Target, the 2'-5' RNA ligase of Ornatilinea apprima: MDGISISPIPHFSWFVGESLLSGEVEQALIAAAKNYPPFEVNVVDIGIFTGDHPIVYLGLQKDKTLVRLHQTMRQAISQKTNGTSLFYEPDQWIPHITLAYHEHDVERLACTVRQLVFRFRPMKLSVKEIGLIYQNLDQYGVAMKYAFTG

Starting minibinder, 66 residues: MSLLDPRFRDRGVQRISFSLEFRGDNPELRELIEAVVAEHQREFPGSPAADFFADFLAAIRAAERR

The site had two parts. The binder's strand, around residues 15–22, paired backbone to backbone with the target's segments 12–17 and 128–135. Its second helix lay along the target's 108–119 stretch, and its third covered the target's P8, P10 and L99. All structures and binding outcomes here were computed, not measured.

Each trial modified the template, the best design up to that point. Swapped residues belong to the binder, and the residues they touch to the target.

Trial 1 made E39Y+R66H. E39, in the second helix, had rested on C111 and Q115, while the terminal R66 had no steady partner. The pair was predicted to destabilize the complex. Y39 reached only the same residues and H66 remained free, but binder F44 lost touch with target E107. The larger ring apparently gained nothing, though neither swap could be blamed alone.

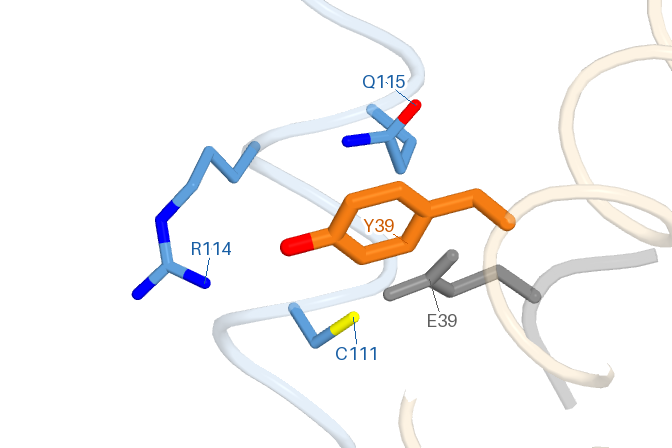
E39Y beside target C111, R114 and Q115, with the old side chain gray, the new one orange and target residues blue. Each close-up shows one of several predicted models, with close polar atoms joined by dashes; the description keeps to bonds found in a majority of the models.

Trial 2 combined E21F+A59G. On the strand, E21 had touched I9 and formed a salt bridge with K145, but sat near the like-charged E129. A59, in the third helix, had leaned on P10. This combination was computed to be favorable and became the template. F21 kept the backbone hydrogen bonds to K128 and E129 and spread across I9, H11, E129, I130, G131, I133, V142 and K145. G59 hardly reached P10, which binder I60 now contacted. Broader packing and relief of charge repulsion probably outweighed the lost salt bridge, although E21F was not tested separately.

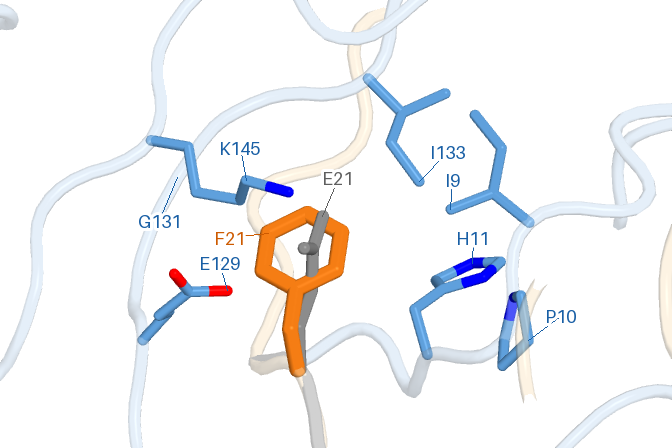
E21F among target I9, H11, E129, I133 and K145.

In trial 3, L32F+F52A, the second helix's L32 had nestled among L58, L116, R119 and F120, and the third helix's F52 had covered I6, S7, P8 and L99. The swaps were predicted to destabilize the complex greatly. F32 no longer reached L58, and A52 merely grazed I4. Removing an aromatic cover seemed costly, and a poorer fit at 32 may have added to the damage.

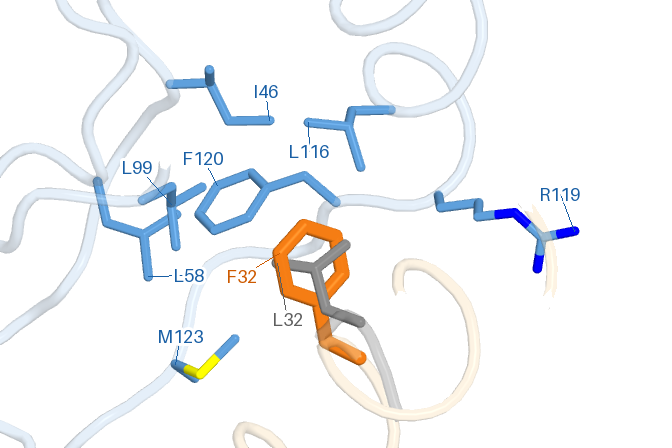
L32F near target L58, L116, R119 and F120.

Trial 4 introduced L4M in the N-terminal loop, where leucine had touched target L20 and S22. The swap was computed to be about neutral, and the template stayed. M4 had no lasting contact, suggesting that this position contributed little.

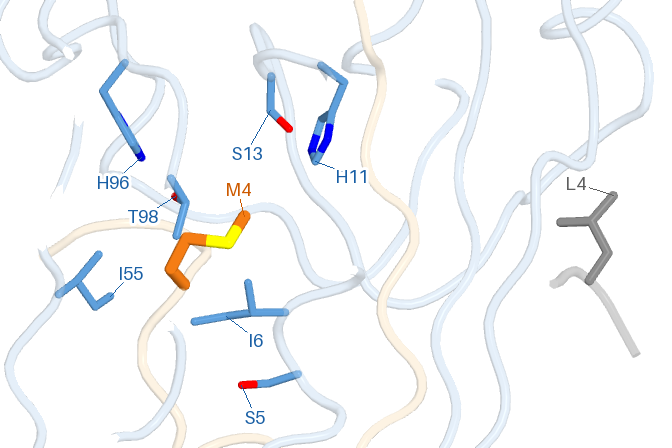
L4M with target I6, H11, S13 and H96, the old binder overlaid on the new pose.

Trial 5 paired F18E+F52Y. The strand's F18 had been buried against target W14, F15, V25, L29, I77 and L132, and F52 had lain over residues 6–8 and L99. The computed result was strongly unfavorable. E18 turned up beside F12, W14, V127, I130 and F148, the usual neighbors of binder L20, as though the strand had slipped out of register. Y52 met P8, L99 and Y101. A carboxylate's poor fit in a hydrophobic pocket was the likelier cause, though the tyrosine may have contributed.

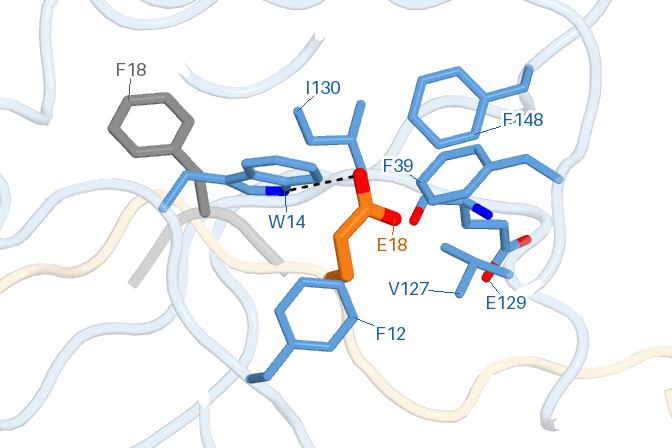
F18E with target F12, W14, V127, I130 and F148, the old binder overlaid on the new pose.

Trial 6 made I16Y, at a strand position that had touched target E18, S19, L20 and L132. It was predicted to destabilize the complex. Y16 kept the backbone bond to G17 and reached Y134 while leaving E18, but binder L3 and F8 both lost Y134. The ring may have displaced the binder's own N-terminal packing.

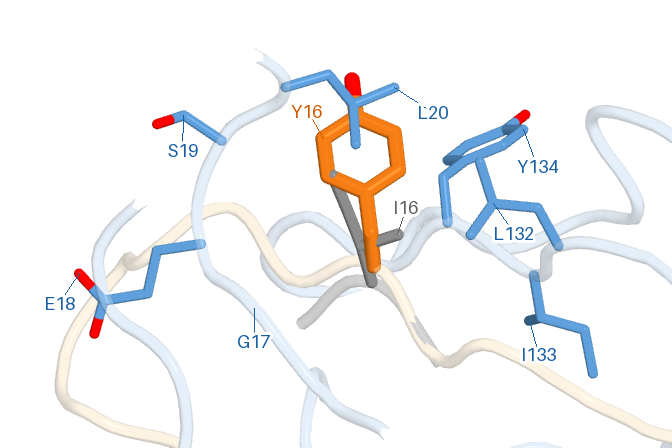
I16Y near target S19, L20, L132 and Y134.

Trial 7 tested F44I in the loop after the second helix, where the ring had spanned E107, R108 and C111. The swap was computed to be unfavorable. I44 retained only R108 and C111, so a shorter, branched side chain probably covered this helical surface less well.

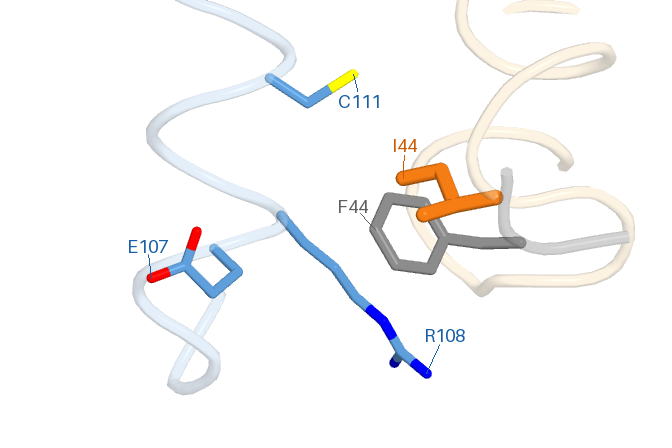
F44I against target E107, R108 and C111.

In trial 8, L29V replaced a second-helix leucine that had packed against M123 and L125. A large destabilization of the complex was predicted. V29 kept both partners, and binder R23 lost its salt bridge to target E129, but the contacts did not clearly explain so large a penalty. Valine's shorter reach and weaker preference for helices may have mattered.

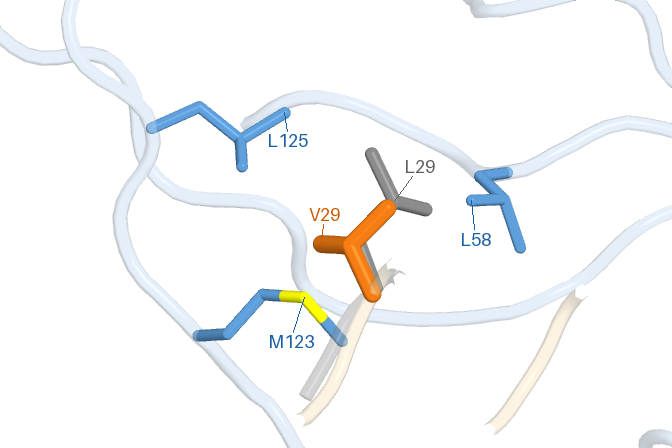
L29V beside target L58, M123 and L125.

Trial 9 replaced the same leucine, still on M123 and L125 in the template, through L29Q. This was computed to be unfavorable, though less so than valine. The binder shifted, and Q29 left L125 to touch F120 and M123 and hydrogen-bond to the backbone of R121. Both results suggested that the patch suited leucine's combination of length and nonpolar character.

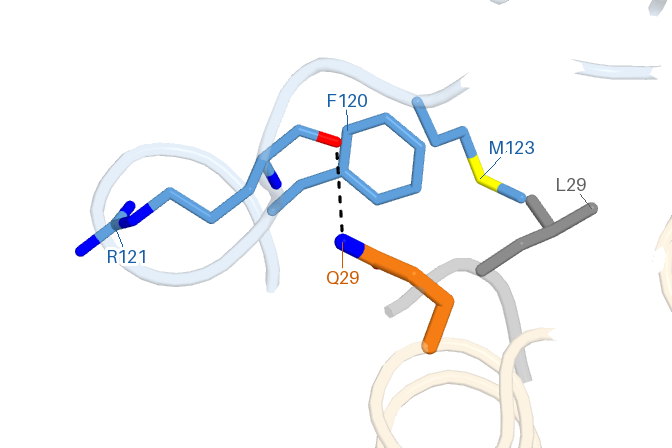
L29Q with target F120, R121 and M123, the old binder overlaid on the new pose.

Trial 10 joined I16Y+F56Y. I16 had contacted target residues 18–20 and L132, and the third helix's F56 had lain across P8, I9, P10, I97 and L99. Together the swaps were predicted to destabilize the complex. Y16 again reached Y134 as binder F8 lost it, and Y56 held only P8 and L99. Since I16Y had already carried a predicted penalty alone, the share of F56Y remained unclear.

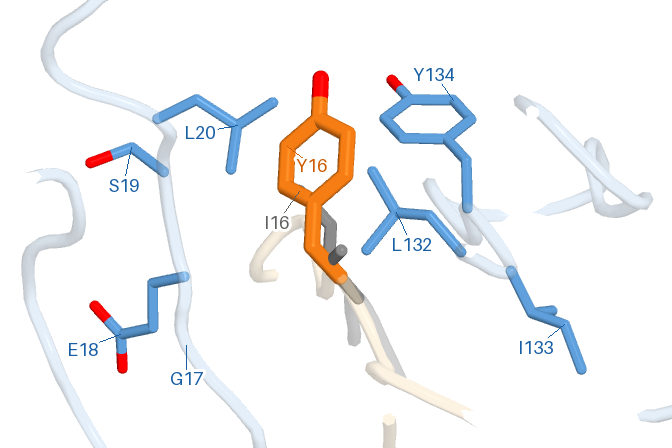
I16Y with target E18, S19, L20, L132 and Y134.

Trial 11 made I33V+F56L. I33, in the second helix, had touched L99, which F56 also covered along with residues 8–10 and I97. The computed effect was highly unfavorable. V33 had no stable contact, and L56 only brushed P8 and L99. Shrinking both side chains probably left this nonpolar patch underfilled.

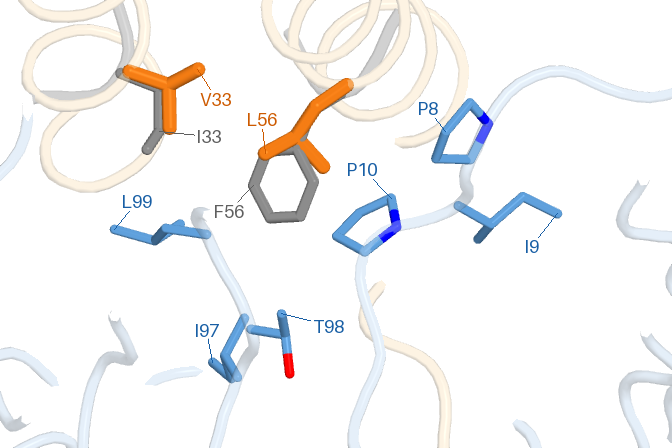
F56L and I33V near target P8, P10, I97 and L99.

In trial 12, S19E+N26D, the strand's S19 had touched H11 and I133 and bonded through its backbone to W14 and G131. N26, in the following loop, had rested on L125. The pair was predicted to destabilize the complex severely. Both positions kept their partners, and E19 added hydrogen bonds to S13, while binder S17 lost its own bond to that serine. Stripping water from two new carboxylates may have cost more than those bonds repaid.

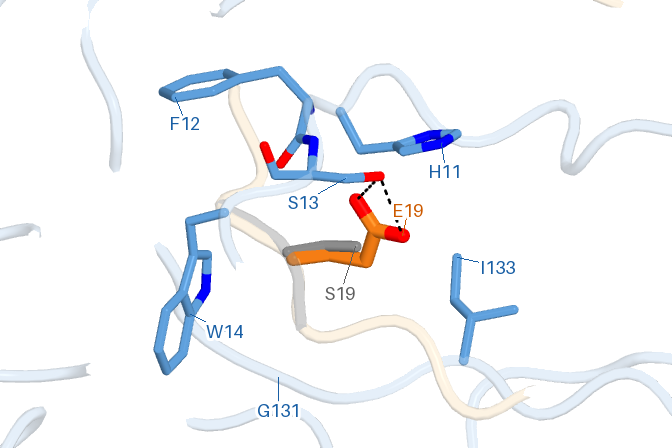
S19E among target H11, S13, W14 and I133.

Trial 13 combined F18I+D55V. F18 had filled the pocket lined by target W14, F15, V25, L29, I77 and L132, and D55, in the third helix, had touched P8. These swaps were computed to be very unfavorable. V55 still met P8. I18 kept its strand pairing and gained I130, but lost side-chain contact with W14 and V25. Hydrophobicity without the ring's size seemed insufficient, although D55V was not separately assessed.

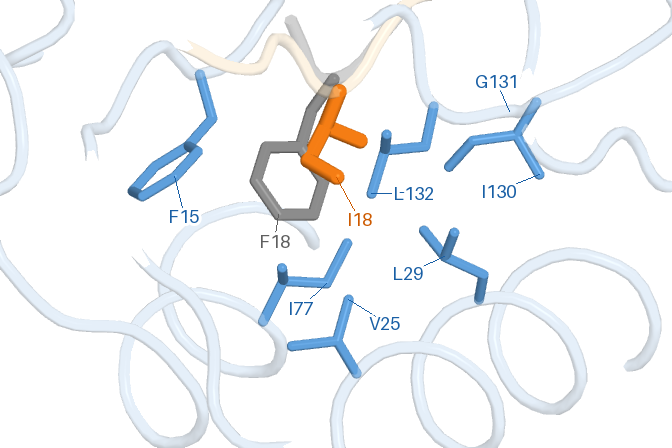
F18I with target F15, V25, L29, I77 and L132.

Trial 14 made F53V+R66I. The third helix's F53 had bridged L99 and T112, whereas R66 had no regular contact. The prediction was a destabilized complex. V53 scarcely touched L99, and I66 found no partner. Lost packing at 53 was the more plausible cause, and a new salt bridge from binder D51 to target R108 apparently did not compensate.

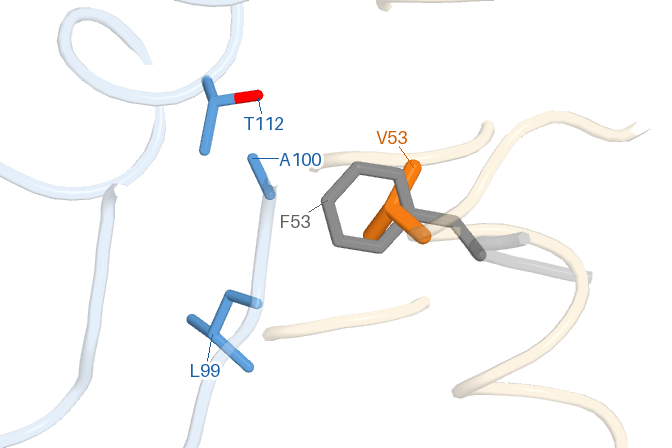
F53V near target L99, A100 and T112.

Trial 15 introduced V36L in the second helix, where valine had contacted L116. It was predicted to stabilize the complex and was carried into the template. L36 packed against T112 and Q115 instead. The longer, more helix-friendly leucine probably fitted better between the two helices. Binder R23 lost its salt bridge to target E129 here too, suggesting that the bridge was dispensable.

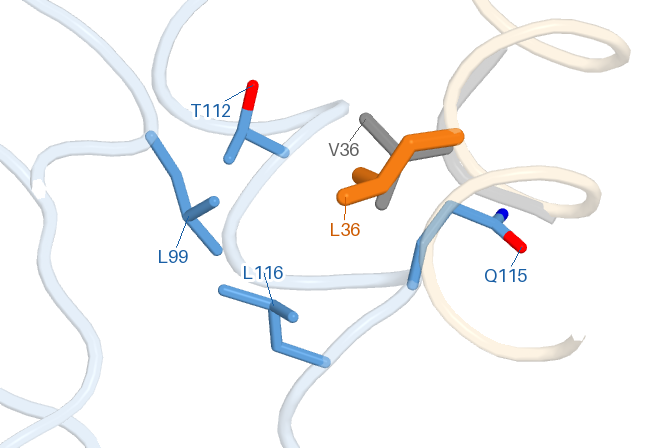
V36L beside target T112, Q115 and L116.

Trial 16 applied F56Y alone to this template, in which F56 had covered P10, I97 and L99. The swap was computed to be unfavorable. Y56 touched P8 and P10 but neither I97 nor L99. As in trial 10, tyrosine missed I97, perhaps because its hydroxyl resisted burial there.

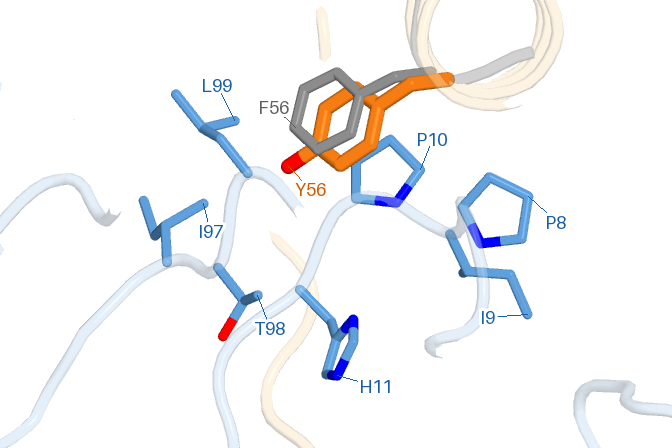
F56Y among target P8, P10, I97 and L99.

The best design carried E21F+A59G+V36L and was predicted to form a far more stable complex than the starting binder, with a confidently modelled interface.

Its sequence: MSLLDPRFRDRGVQRISFSLFFRGDNPELRELIEALVAEHQREFPGSPAADFFADFLAGIRAAERR

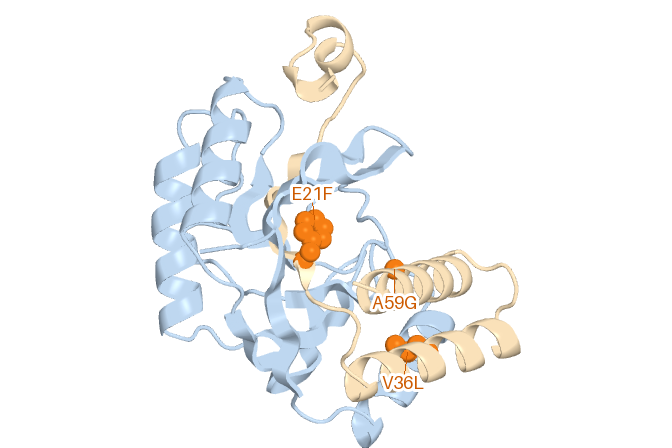
The final complex, with the target pale blue, the binder pale orange and side chains that differ from the start as orange spheres.

For this target, the predictions favored a backbone-paired strand anchored by nonpolar side chains: isoleucine at binder 16, phenylalanine at 18 in the W14 pocket, and phenylalanine at 21 across I9, H11 and I133. Binder L20 and F22 also packed extensively but were never varied. Along the second helix, the predictions favored leucine at 29 against M123 and L125 and at 36 against T112 and Q115, followed by F44 over E107, R108 and C111. The target's P8, P10, I97 and L99 patch appeared to want the binder's phenylalanines at 52, 53 and 56.

The predictions argued against shrinking these anchors, placing tyrosine at 16 or 56, and introducing polar groups at 18 or 29 or acids at 19 and 26 together. Where swaps were tested only in pairs, these preferences remained tentative.